# Substitutions in a nanobody directed at DsrH

The target is the sulfur relay protein DsrH from Shewanella.

Target sequence: MILHLIQQSPNQDRALACCLPFVQNHDTIMLLGDSINALLLAEWQNRLQPLNVRMLTVDVQARGLTQRLSHCTQISYQEFVSLSLNHSKVISW

Starting nanobody (VHH), numbered sequentially rather than by an antibody scheme: ELQLVESGGGLVQAGGSLTVSCAASGRLSGIIATGWSRQAPGKERELVAVIFRDGSIEYADTVKGRFTISRDNAKNTLYLQMNSLKPEDTAMYYCAAIRNGELIRIYWGQGTQVTVSG

All structures and effects on binding described here come from computational prediction, and none has been measured in the laboratory.

## Variant 1: E102G

The CDR3 substitution E102G ranks higher than the starting design and becomes the baseline. Neither Glu102 nor its replacement makes a lasting contact with the target, and the backbone of binder Arg45 loses its hydrogen bond to target Ser88. The contacts therefore do not explain the gain, although removing a charge or allowing the loop to turn more freely may contribute.

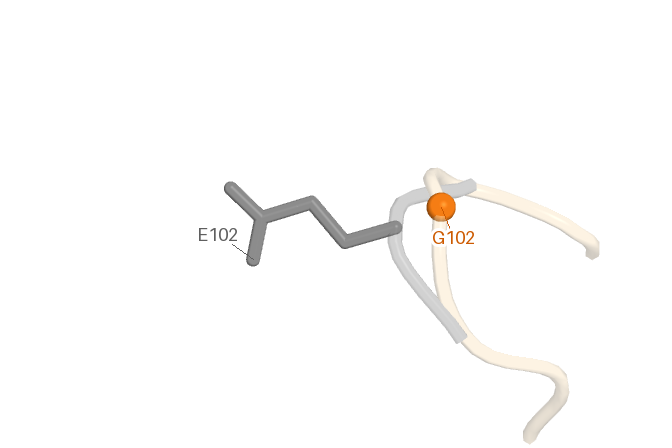
Close-up of E102G, with the old side chain in gray and the new residue in orange; target residues, otherwise blue, are too distant to be drawn. Each close-up shows one of several predicted models, with close polar atoms joined by dashes; only those that persist from model to model count as bonds in the text.

## Variant 2: L103I/I106L

With L103I/I106L in CDR3, predicted binding is improved, and both substitutions are carried forward. Leu103 rests against target Gln7, whereas Ile103 only grazes Gln7 and Ser92. Leu106 keeps the contact of Ile106 with target Val90 but gives up Ser84.

The benefit may arise nearby: binder Ala96 and Ile98 now meet target Leu85, and the backbone of binder Ile104 gains a hydrogen bond to target Ser92. This suggests a better-seated loop, but neither substitution can be credited alone.

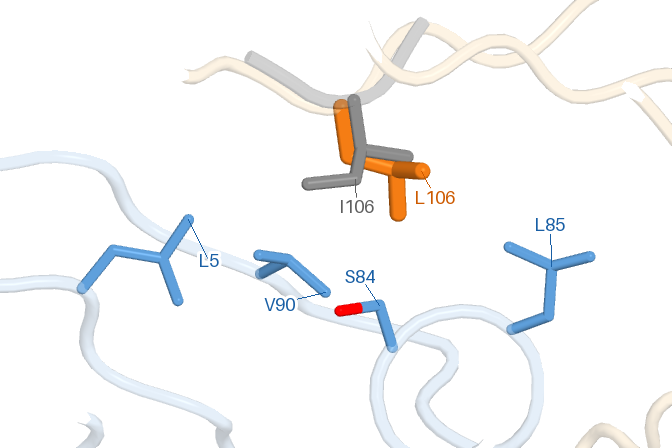
The I106L substitution with target Leu5, Ser84, Leu85 and Val90.

## Variant 3: I32V/N100D

Combining I32V in CDR1 with N100D in CDR3 underperforms in silico, so the baseline stands. Val32 still lies against target Tyr77 but lacks the backbone hydrogen bond that Ile32 makes to it. Asp100 brushes the same tyrosine, whereas Asn100 has no stable partner. Binder Ile103 settles against target Gln7, but the Leu85 and Ser92 contacts gained in variant 2 disappear. Either substitution could be responsible.

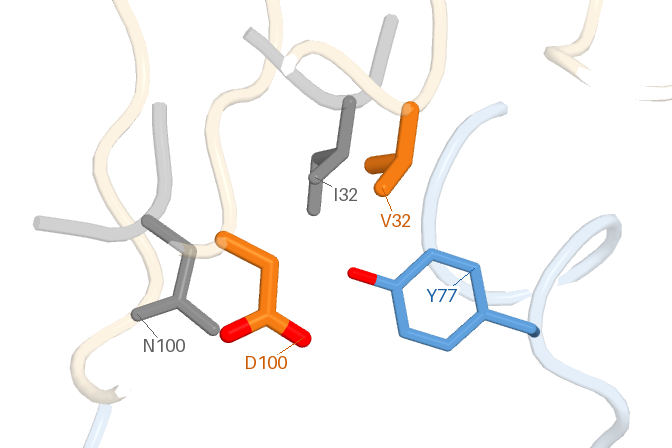
The I32V/N100D substitutions beside target Tyr77.

## Variant 4: I32V

On its own, I32V also ranks lower and is not kept. The backbone hydrogen bond to target Tyr77 is again lost, as are the links from binder Ile98 to target Leu85 and from binder Ile104 to target Ser92. These losses thus do not require N100D. Valine has the same backbone groups as isoleucine, so the missing carbon probably acts indirectly, by changing how CDR1 sits.

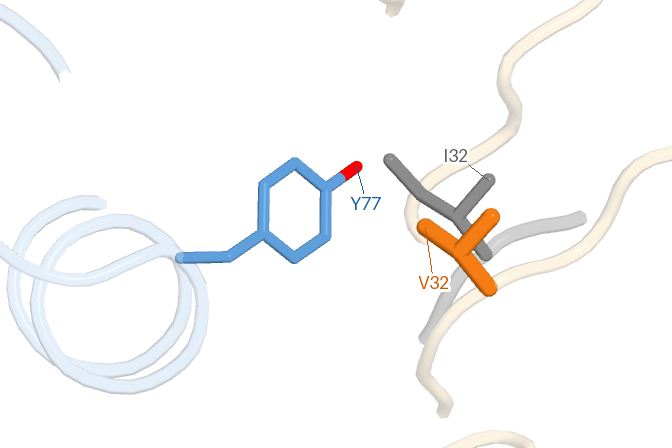
The I32V substitution beside target Tyr77.

## Variant 5: I98V

The calculation disfavors I98V in CDR3, and Ile98 is retained. Isoleucine spans target Val81 and Leu85, which lie about one helical turn apart, while the shorter valine reaches only Val81. Binder Ile104 also loses its backbone hydrogen bond to target Ser92. The longer side chain plausibly fills the space over this nonpolar helix face more completely.

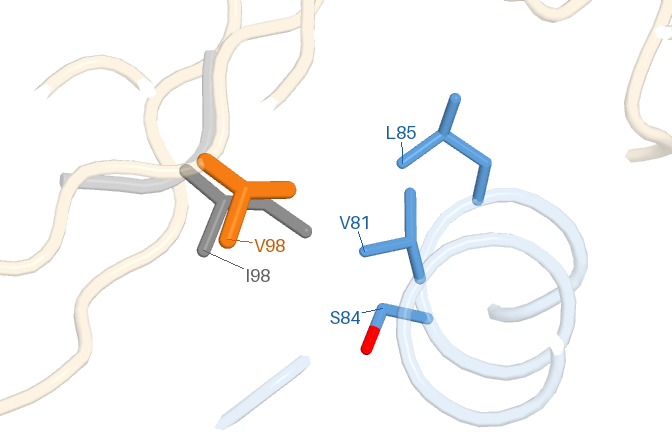
The I98V substitution with target Val81, Ser84 and Leu85.

## Variant 6: L106V

L106V in CDR3 outperforms the baseline in silico and is adopted. Leucine and valine both contact Val90, on a target strand, and the new interaction appears elsewhere, between binder Phe52 in CDR2 and target Tyr77. A compact side chain seems sufficient for this hydrophobic contact and may let the neighboring loops settle more closely.

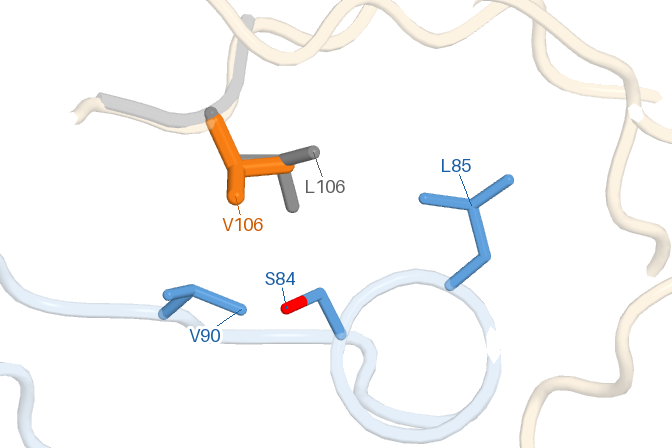
The L106V substitution with target Ser84, Leu85 and Val90.

## Variant 7: I32V

When I32V is applied to the baseline containing Val106, predicted binding is reduced, and Ile32 stays. The backbone hydrogen bond from this CDR1 position to target Tyr77 gives way to simple packing, and binder Phe52 loses its contact with that ring. The preference for isoleucine thus survives the change in CDR3.

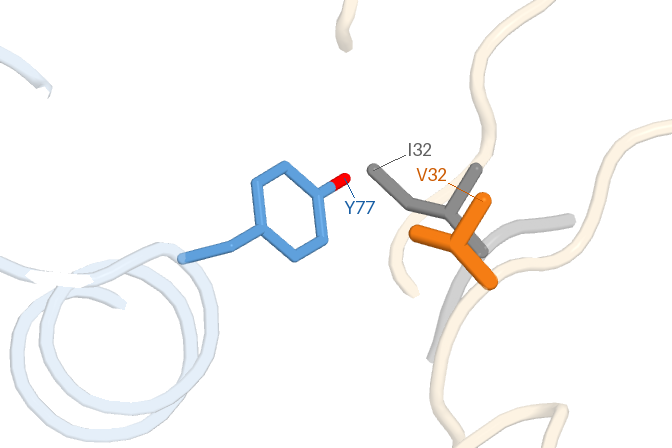
Close-up of I32V and target Tyr77.

## Variant 8: R105S

R105S in CDR3 ranks far lower and is discarded. Arginine and serine each make only marginal contact with target Ser92, so the local contacts do not account for so large a drop. Farther away, target Tyr77 loses its hydrogen bond with binder Ile32 and its packing with binder Phe52. The length or charge of Arg105 may help to maintain the arrangement of the loops.

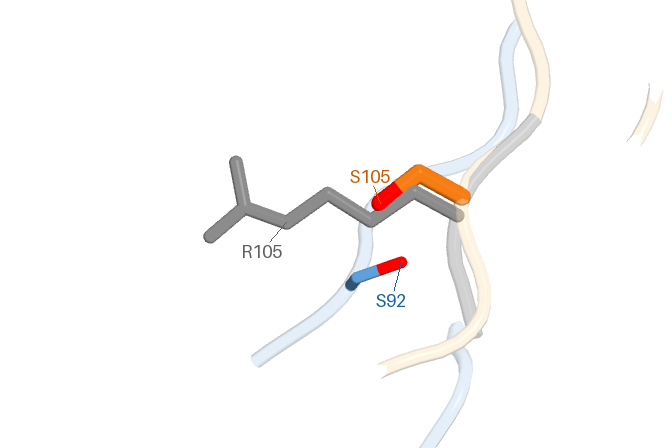
The R105S substitution near target Ser92.

## Variant 9: V50L/I104N

The pair V50L/I104N, in CDR2 and CDR3 respectively, is strongly disfavored by the calculation and is not carried forward. The nanobody adopts a different pose. In the baseline, Val50 covers target Leu85, while Ile104 lies against target Leu32 and Phe80 and hydrogen bonds through its backbone to Gln7 and Ser92.

In the variant, Leu50 meets target Phe22, and Asn104 leans on target Trp93 and hydrogen bonds to the backbones of Ser92 and Trp93. Extra bulk at position 50 or a polar amide at the hydrophobic site of position 104 could each dislodge the original pose, and their effects cannot be separated.

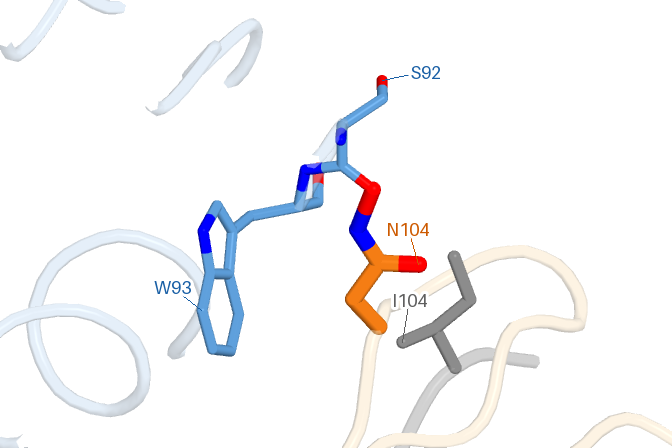
The I104N substitution with target Ser92 and Trp93, the old binder superimposed on the new pose.

## Variant 10: I104L

Predicted binding is greatly reduced by I104L, so Ile104 remains. Leucine preserves the backbone hydrogen bonds to target Gln7 and Ser92 and the contact with Phe80, but no longer engages target Leu32. Because the two side chains are hydrophobic isomers, the result points to shape: the branch close to the backbone in isoleucine appears to fit this site better.

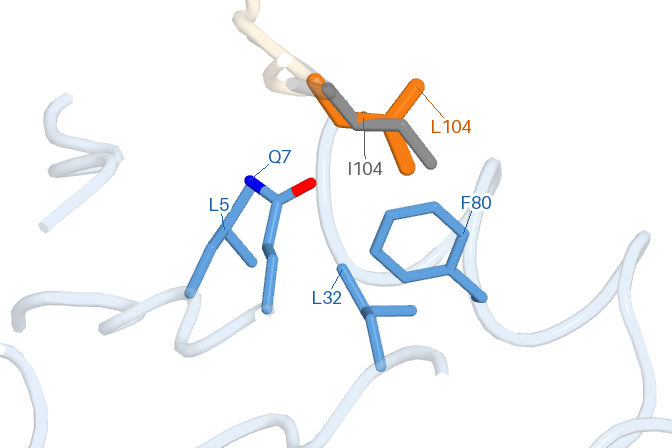
The I104L substitution with target Leu5, Gln7, Leu32 and Phe80.

## Variant 11: V50E

V50E in CDR2 underperforms in silico and is set aside. The nonpolar contact of Val50 with target Leu85 is lost, and Glu50 instead lies against target Ser82 and hydrogen bonds to it. Binder Glu58 loses its own bond to that serine, and binder Phe52 parts from target Tyr77. The variant seems to sacrifice hydrophobic packing merely to exchange one hydrogen bond partner for another.

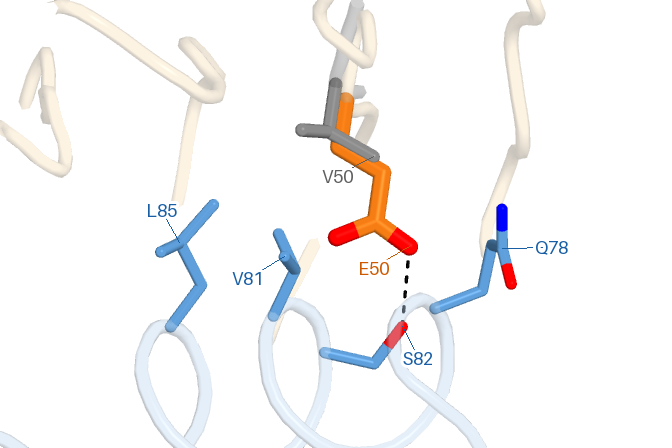
The V50E substitution with target Gln78, Val81, Ser82 and Leu85.

## Variant 12: I32V/I98V

Together, I32V/I98V rank lower, leaving the baseline in place. Val32 lacks the backbone hydrogen bond to target Tyr77 and only skims Tyr77 and Val81. Val98 here reaches both target Val81 and Leu85, so loss of Leu85 is not inevitable with valine.

Binder Ala33, Phe52 and Ala96 lose contact with target Val81, Tyr77 and Leu85, respectively. New interactions, including hydrogen bonds from binder Ser56 to target Gln78 and from binder Asn100 to Tyr77, apparently fail to compensate.

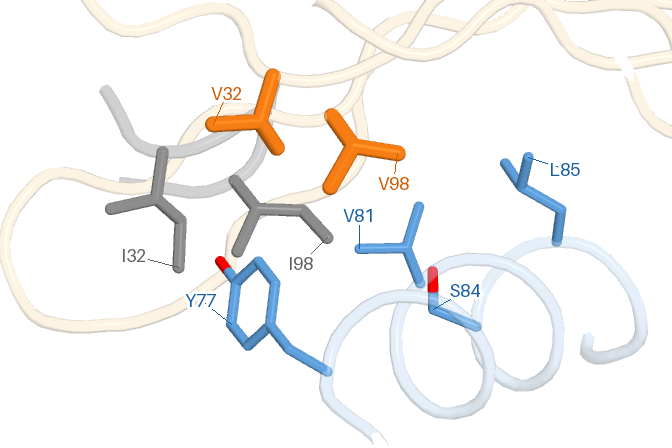
The I32V/I98V substitutions with target Tyr77, Val81, Ser84 and Leu85.

## Variant 13: I104H

I104H in CDR3 is disfavored by the calculation and is not retained. Histidine contacts target Leu5, Phe80 and Val81 and forms hydrogen bonds to Tyr77 and Ser84. It forfeits, however, the contact of Ile104 with target Leu32 and the backbone bonds to Gln7 and Ser92.

Binder Glu44, Ser56 and Asn100 gain hydrogen bonds, while Ile32 and Phe52 lose their hold on target Tyr77, and Ala33 on target Val81. The polar ring finds partners of its own, but these seem to be worth less than the arrangement it displaces.

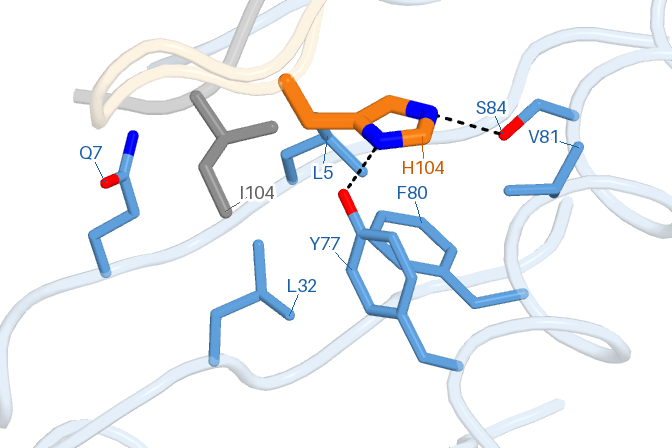
The I104H substitution among target Leu5, Gln7, Leu32, Tyr77, Phe80, Val81 and Ser84.

## Variant 14: G101D/I103L

The CDR3 pair G101D/I103L ranks far lower, and neither substitution is kept. Position 101 has no persistent target contact as glycine or aspartate. Leu103, the starting residue, presses more closely on target Gln7 than Ile103 does, yet binder Ile32 and Phe52 lose their interactions with target Tyr77. Replacing a flexible glycine with a charged residue might strain the loop, although this variant does not isolate that effect.

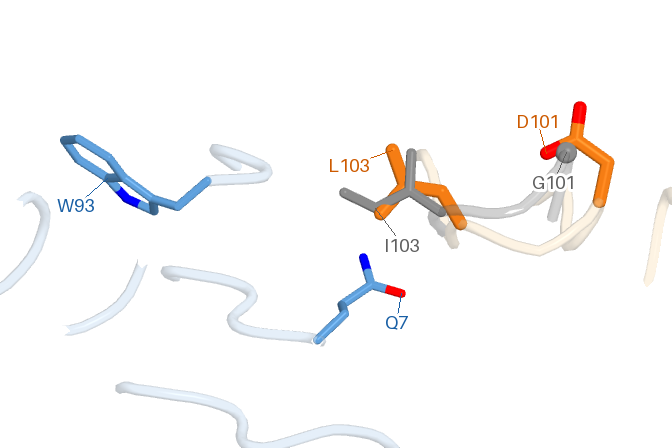
The G101D/I103L substitutions with target Gln7 and Trp93.

## Variant 15: I98F

I98F in CDR3 underperforms by a wide margin in silico and is dropped. Phenylalanine keeps the contacts of Ile98 with target Val81 and Leu85 and adds Phe80 and Ser84. However, binder Ala96 separates from Leu85, and target Tyr77 loses the Ile32 hydrogen bond and Phe52 contact, meeting binder Ile104 instead. The large ring probably gains its wider reach by displacing its neighbors.

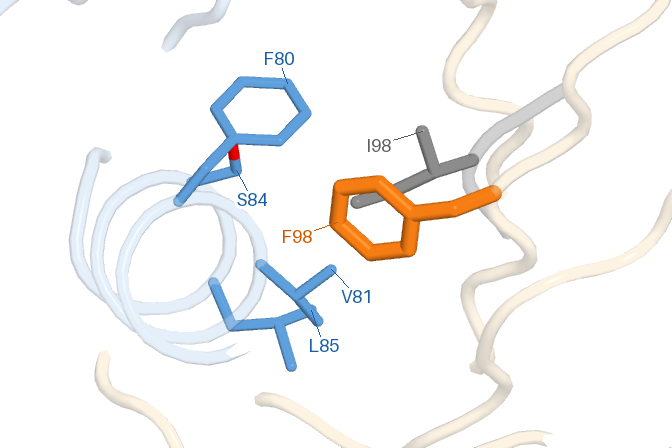
The I98F substitution with target Phe80, Val81, Ser84 and Leu85.

## Variant 16: A33I

With A33I in CDR1, predicted binding is sharply reduced, and Ala33 is retained. Both side chains touch target Val81, so the added bulk wins no new partner. Meanwhile, binder Ile32 and Glu58 lose their hydrogen bonds to target Tyr77 and Ser82, respectively, and binder Val50 leaves target Leu85. Isoleucine likely acts as a wedge in a space suited to a methyl group.

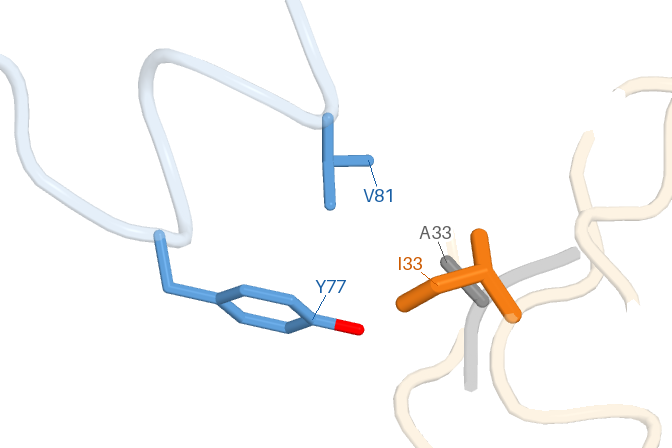
The A33I substitution with target Tyr77 and Val81.

## The resulting design: E102G/L103I/I106V

The best design overall is variant 6, which carries E102G/L103I/I106V relative to the starting nanobody. It ranks far higher than the start, and its interface is predicted with confidence.

Final sequence: ELQLVESGGGLVQAGGSLTVSCAASGRLSGIIATGWSRQAPGKERELVAVIFRDGSIEYADTVKGRFTISRDNAKNTLYLQMNSLKPEDTAMYYCAAIRNGGIIRVYWGQGTQVTVSG

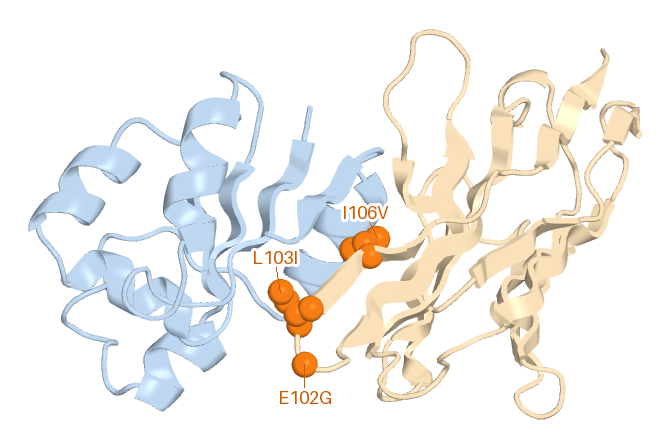
The whole final complex, with the target in pale blue, the binder in pale orange and the side chains that differ from the start as orange spheres.

## What the predictions favor against DsrH

The predictions favor closely fitted nonpolar side chains along the target helix from Tyr77 to Asn86. Around target Val81 and Leu85, the binder does best with a small alanine at position 33, valine at 50 and isoleucine at 98. Isoleucine is preferred to valine at 32, where the backbone bonds to target Tyr77. Binder Leu47, Phe52, Ala96 and Trp108 add packing, and Ser37 and Glu58 add hydrogen bonds, although these positions remain untested.

Beside the helix, binder Ile104 appears to anchor CDR3, with its side chain against target Leu32 and Phe80 and its backbone bonded to Gln7 and Ser92. A compact valine at 106 suits target Val90. Binder Gly102 and Arg105 are favored despite little or no direct contact, whereas the support for Gly101 and Ile103 comes only from paired substitutions.

The calculations argue against added bulk at 33 or 98, shortening at 32 or 98, glutamate at 50, serine at 105, and polar residues or even leucine at 104. Several lower-ranked variants gain new contacts while weakening those to target Tyr77 or Leu85, so a substitution is best judged by what it preserves across the whole predicted interface.